# Reshaping a minibinder against an Aeromonas tetratricopeptide repeat protein

The target is a tetratricopeptide repeat protein from Aeromonas, or possibly one domain of it.

Target sequence: MSARLEFEIIENEGRFVFPAAAEQPYRSLLDSLVSESSTDNEFVWSLQALHREEPQNLGVIASLAAHYASDEPETALEYAEKGLALAAALIPTDFTGTMDWREESNHTYFALLHSAIVANMFMGDNDEAWRLINHSLTLNPRDHLSVRLFRDQLPAYVAH

Starting design: SKMNKDLIKVLTEFLEEFKDESLTLEDLKEILKKKLKKFGKKNPEGSDIVEGMNEFIDSVDSKAELKEIIKNKAKNLEKLEEQ

Predicted complex (target, then binder):
Amino acid sequence: MSARLEFEIIENEGRFVFPAAAEQPYRSLLDSLVSESSTDNEFVWSLQALHREEPQNLGVIASLAAHYASDEPETALEYAEKGLALAAALIPTDFTGTMDWREESNHTYFALLHSAIVANMFMGDNDEAWRLINHSLTLNPRDHLSVRLFRDQLPAYVAH
Amino acid sequence: SKMNKDLIKVLTEFLEEFKDESLTLEDLKEILKKKLKKFGKKNPEGSDIVEGMNEFIDSVDSKAELKEIIKNKAKNLEKLEEQ
């Protein structure tokens, strides 16, 4: 197992490879959402504690960004940009492929993009939101997280 | 928009299903897919959205992942509609 985040390309399909060691604490924390064994505040505090222990755990970063995206968009963007900086830097600049949604490791990357889109929209950074939507759709034309819905909420692009 | 308001209603109504602890992940997936099928018939312009969401649902491995994603999407869409 890789000790660090990596990006692999196989037959023009990209996928992230996550470090194995941190998954169990994060997954247990997510399960608390279903059982309602913790309040929303306790869930966030636990995510923040886990982030301090594992600052490169993209799942934790993605959950924090998602929690804040519409309520505290600047905070959400700090988390989302941190996660995207860690992950996007691994994608070669000449990569022209897609990221197969069946690879679970890719779900986190698209979740980070989703949160960044929402945060930028609430901050009024509409050009950046468009850029991120287009980036997501290029990598994931099937649009499993439905980021195309956000285009209806953005100012229309007027070519004239 | 009407489509976005209909989708928000689907997602928020679906989230109530998590209160029934007897439902399995597969039960919840089938409930959501059924609701999305009805949404798609009422909103044909959203057919690509329904297909993408069905593929997302098929890939989900836990109730926790499903709940987190749907909860956050419903919240974000609802707040955007309020603007």

The 83-residue binder sits on the target through its third and fourth helices. Helix 3 meets target loop residues Trp101, Arg142 and His144, while helix 4 runs from target Leu30 to Phe122 and Phe150. Every structure and effect described here is computed rather than measured.

Each mutant is compared with the reference, the best design so far. Replaced residues always belong to the binder.

## Mutant 1

Leucine goes in place of Glu68, which touches target Leu33 and hydrogen-bonds to target Ser63. Aspartate replaces Asn76, which bonds to target Ser70 and rests on Val118.

The modelled interface improves, and this mutant becomes the reference. Leu68 lies against target Phe43, and Asp76 keeps both contacts. Leucine may suit these greasy surroundings better than a carboxylate, though neither replacement is tested alone.

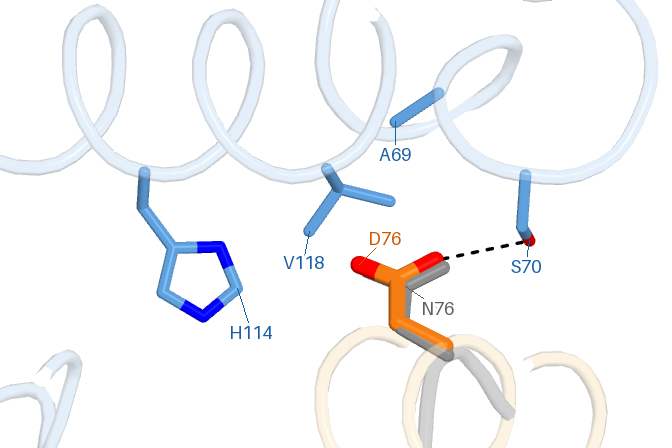
Aspartate in place of Asn76 near target Ser70 and Val118, with the old side chain gray, the new one orange and target residues blue. Only one of the repeated predictions is pictured each time, with dashes for its possible hydrogen bonds; the text goes by what most predictions agree on, which may be fewer bonds.

## Mutant 2

Leucine replaces Met53, which grazes target His144 and Ser146, and valine replaces Gln83, which rests on target Phe122.

The pair is predicted to be damaging and is dropped. Leu53 stays marginal, Val83 hardly reaches Phe122, and binder Ile49 loses target Arg148. Valine may be too short here.

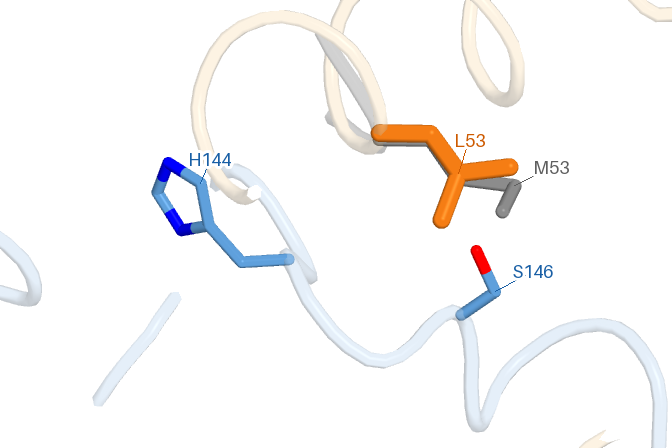
Leucine in place of Met53, with target His144 and Ser146.

## Mutant 3

Methionine takes the place of Phe56, which lies against target Trp101, His144 and Leu145. Tyrosine replaces Asn72, which touches target Ala66.

The combination is predicted to be advantageous and becomes the reference. Met56 gives up Leu145, Tyr72 adds target His67, and binder Val60 and Ile69 now meet Trp101. Flexible methionine may let its neighbours settle around the tryptophan, but its contribution cannot be separated from tyrosine's.

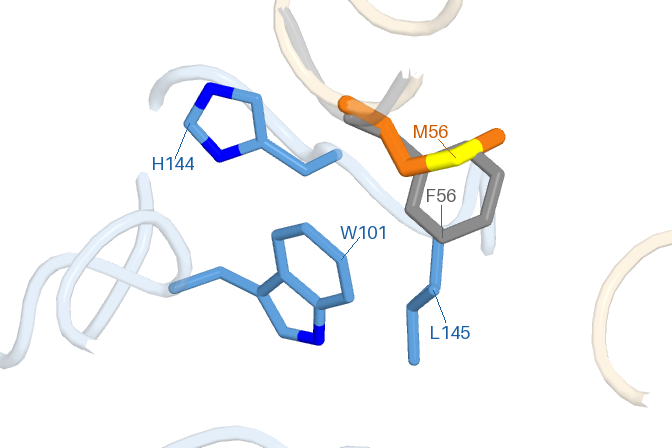
Methionine in place of Phe56, with target Trp101, His144 and Leu145.

## Mutant 4

Phenylalanine replaces Glu21, a loop residue brushing target Ser35. Lysine replaces Glu51, which forms a salt bridge with target Arg142.

Both are predicted to be tolerated, and the reference stands. Phe21 covers target Ser35 and Glu36, while the salt bridge disappears. Either that bridge matters little or the new packing offsets its loss.

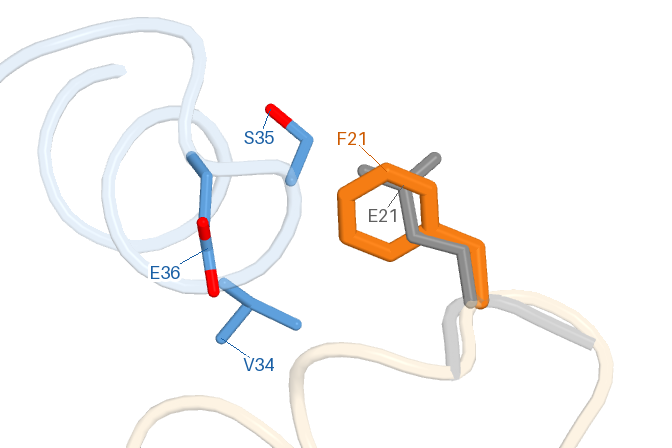
Phenylalanine in place of Glu21, with target Val34, Ser35 and Glu36.

## Mutant 5

Leucine replaces Met3, which skims target Leu149, and valine replaces Lys63, which leans on target Val34.

The modelled interface holds level, so neither is kept. Leu3 settles onto Leu149 as Val63 draws back from Val34, perhaps an even trade.

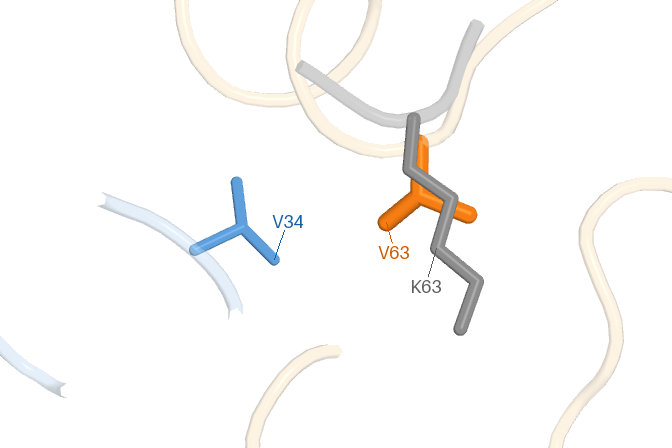
Valine in place of Lys63, with target Val34.

## Mutant 6

Asparagine replaces Lys71, the salt-bridge partner of target Asp40. Glutamine replaces Asp76, which contacts target Ser70 and Val118.

The modelled interface deteriorates, and the reference is retained. Asn71 finds no lasting partner, and Gln76 shifts its hydrogen bond to target His114. The lost charge pair, the longer side chain at 76, or both could be responsible.

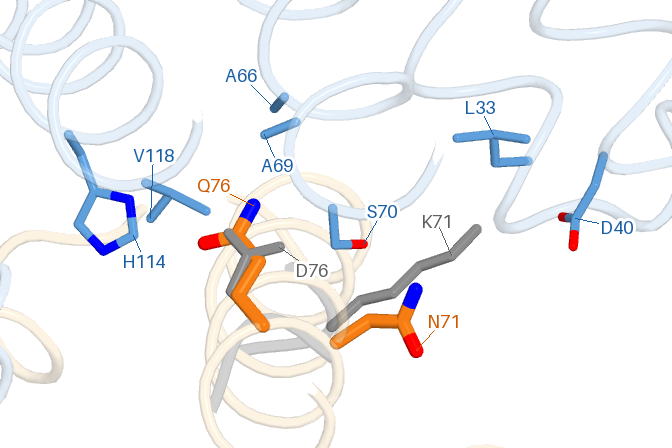
Asparagine in place of Lys71 and glutamine in place of Asp76, with target Asp40, Ser70, His114 and Val118.

## Mutant 7

Tyrosine goes in place of Val60, which touches target Trp101, and lysine in place of Gln83, which touches target Phe122.

The prediction hardly moves, and the reference stays. Tyr60 only brushes Trp101, while binder Glu65 trades target His107 for a salt bridge with Arg27. Lys83 keeps Phe122, suggesting that a long side chain suffices to reach it.

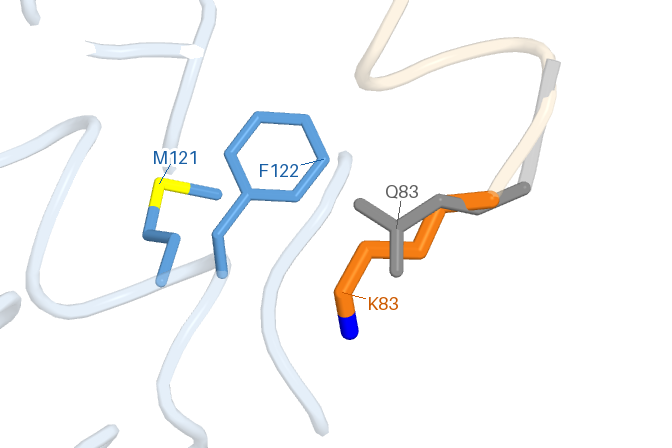
Lysine in place of Gln83, with target Met121 and Phe122.

## Mutant 8

Leucine replaces Asp76, the partner of target Ser70 and Val118. Isoleucine replaces Leu80, which nestles among target Met121, Phe122, Phe150 and Gln153.

This pair is predicted to be severely damaging and is discarded. Leu76 touches target Ala69, Ser70 and Val118 without a hydrogen bond, and Ile80 loses Met121. Binder Lys73, Leu77 and Glu81 each shed a contact too, so the altered shapes may unseat this stretch of helix 4.

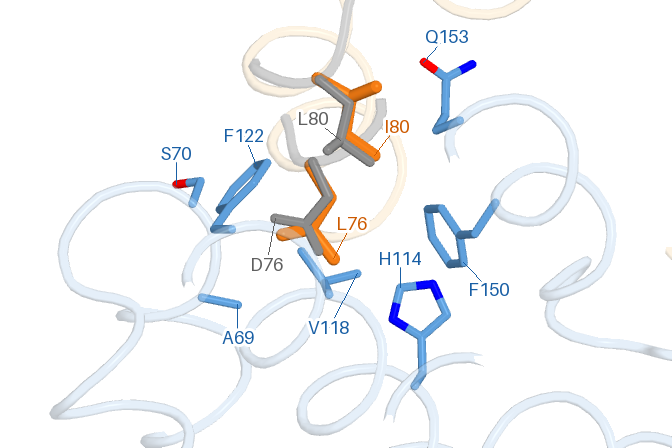
Leucine in place of Asp76 and isoleucine in place of Leu80, with target Ser70, Val118, Phe122 and Phe150.

## Mutant 9

Proline replaces Glu21, at the edge of target Ser35. Valine replaces Ile49, which lies on target Arg148 and Leu149.

The predicted effect is neutral, and neither is adopted. Pro21 makes no consistent contact, while Val49 keeps both partners, so isoleucine's extra carbon seems dispensable.

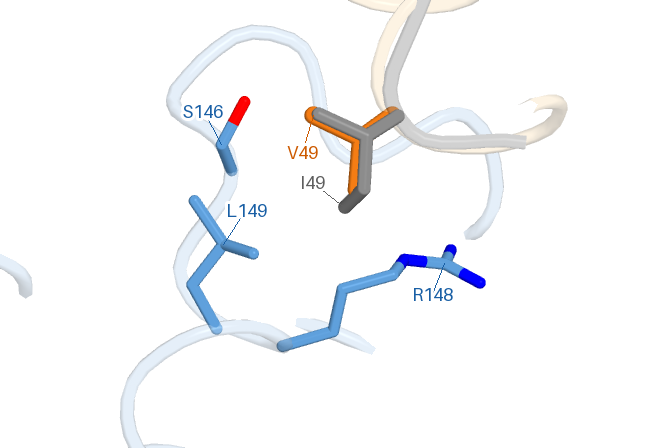
Valine in place of Ile49, with target Arg148 and Leu149.

## Mutant 10

Leucine replaces Glu55, which pairs with target Arg102 and Arg142 and hydrogen-bonds to His144. Histidine replaces Lys73, which bonds to target His114 and the backbone of Leu145 and Ser146.

The modelled interface deteriorates sharply, and the reference remains. Leu55 touches target Trp101, Arg142 and His144, and His73 touches His114 and Leu145, but all their polar bonds are gone. Packing apparently cannot substitute for this network, although the blame cannot be divided between the two sites.

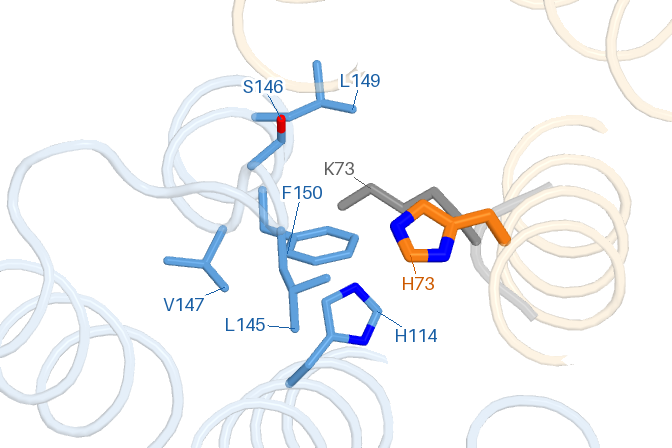
Histidine in place of Lys73, with target His114, Leu145 and Ser146.

## Mutant 11

Histidine replaces Asp61, which sits near the like charge of target Glu104. Serine replaces Glu81, which hydrogen-bonds to target Gln153.

These replacements are predicted to be tolerated and are not carried forward. His61 rests on Glu104, and Ser81 scarcely reaches Gln153. Relieved repulsion may balance the lost bond, or both may be minor.

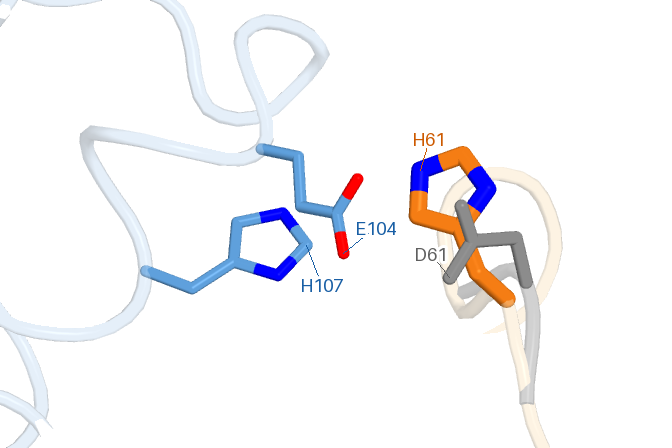
Histidine in place of Asp61, with target Glu104 and His107.

## Mutant 12

Leucine replaces Asn4, which grazes target Leu149 and Gln153. Valine replaces Tyr72, which covers target Ala66 and His67.

Little changes in the prediction, and the reference holds. Leu4 remains peripheral, and Val72 keeps only Ala66. The aromatic ring therefore looks optional.

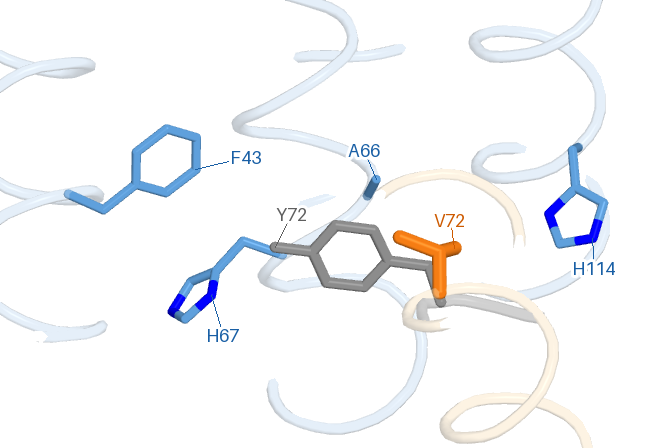
Valine in place of Tyr72, with target Ala66 and His67.

## Mutant 13

Asparagine replaces Asp48, now only just touching target Arg148. Isoleucine replaces Glu81, the hydrogen-bond partner of target Gln153.

The modelled interface is essentially unchanged, so both are left out. Each new residue merely skims the old partner. A second tolerated loss suggests that the Gln153 bond contributes little.

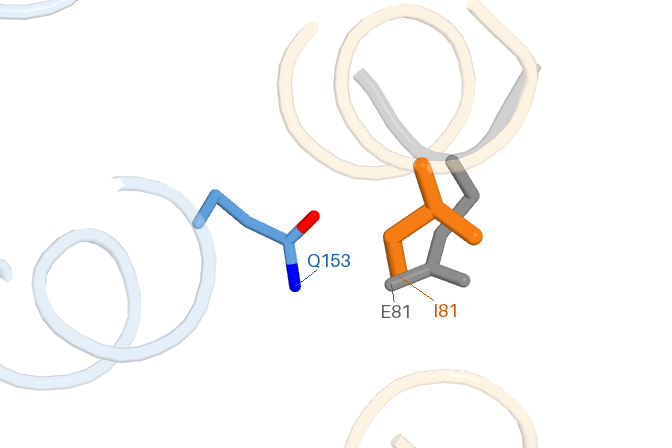
Isoleucine in place of Glu81, with target Gln153.

## Mutant 14

Tyrosine goes in place of Asp61, beside target Glu104, and leucine in place of Ala64, which touches target Leu30.

The pair is predicted to be tolerated, with no change of reference. Tyr61 bonds to the backbone of target Arg102 and lies on Glu104 and His107, while Leu64 adds target Val34. Binder Val60 loses Trp101, but the contacts do not clearly explain the lack of gain.

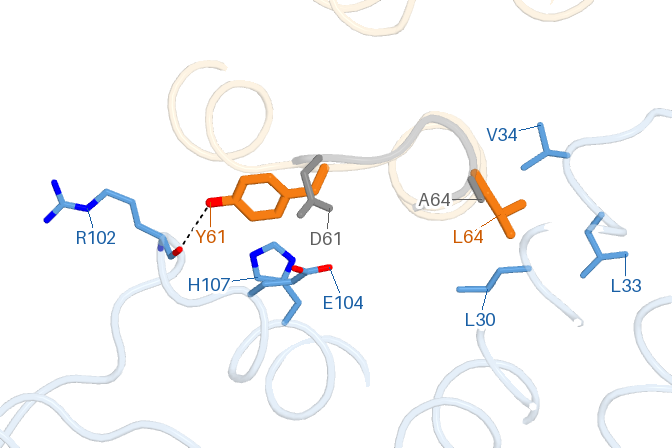
Tyrosine in place of Asp61 and leucine in place of Ala64, with target Leu30, Val34, Arg102, Glu104 and His107.

## Mutant 15

Serine replaces Gly52, which skirts target Arg142, Asp143 and His144. Valine replaces Asp76, which contacts target Ser70 and Val118.

The modelled interface neither improves nor deteriorates, and the reference is kept. Ser52 bonds to the backbone of Arg142, and Val76 meets target Val118 and Phe150. Unless serine compensates, the Ser70 bond is dispensable, and compactness may matter more than charge at 76.

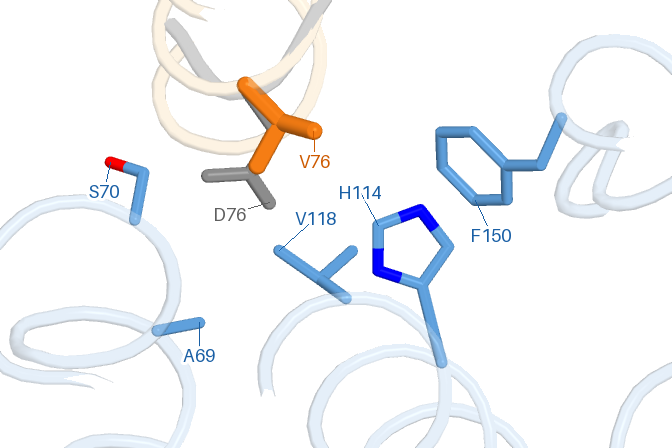
Valine in place of Asp76, with target Ser70, Val118 and Phe150.

## What the target wants

The best design is mutant 3, which carries Met56, Leu68, Tyr72 and Asp76. Its modelled interface is confidently predicted and much improved over the start.

Final design: SKMNKDLIKVLTEFLEEFKDESLTLEDLKEILKKKLKKFGKKNPEGSDIVEGMNEMIDSVDSKAELKLIIKYKAKDLEKLEEQ

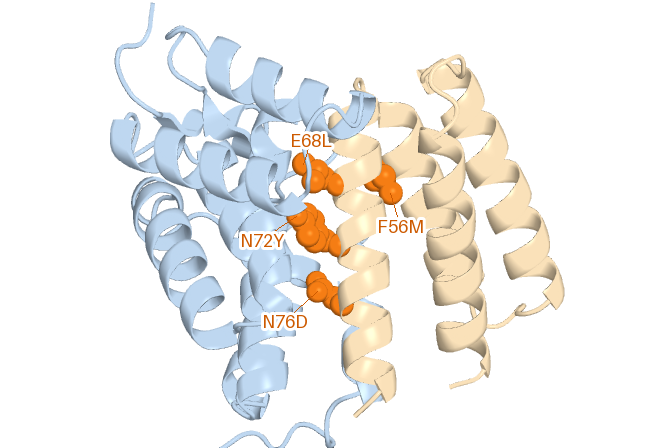
The final complex, with the target pale blue, the binder pale orange and side chains that differ from the start as orange spheres.

The predictions favor a polar core flanked by hydrophobic packing, though every inference rests on paired replacements. They favor an acid at binder position 55, facing target Arg102 and Arg142, and lysine at 73, reaching target His114 and the Leu145–Ser146 backbone. Binder Lys71 appears worth keeping opposite target Asp40.

For packing, they favor binder Leu80 among target Met121, Phe122 and Phe150, Met56 against target Trp101, and Leu68 near target Leu33. Position 76 seems to suit a compact residue such as aspartate or valine, and 83 a long one. Positions 21, 61, 72 and 81 accept variety, and extra contacts at the rim bring no predicted gain.

The changes to avoid most are stripping the polar bonds from 55 and 73 together, and combining leucine at 76 with isoleucine at 80.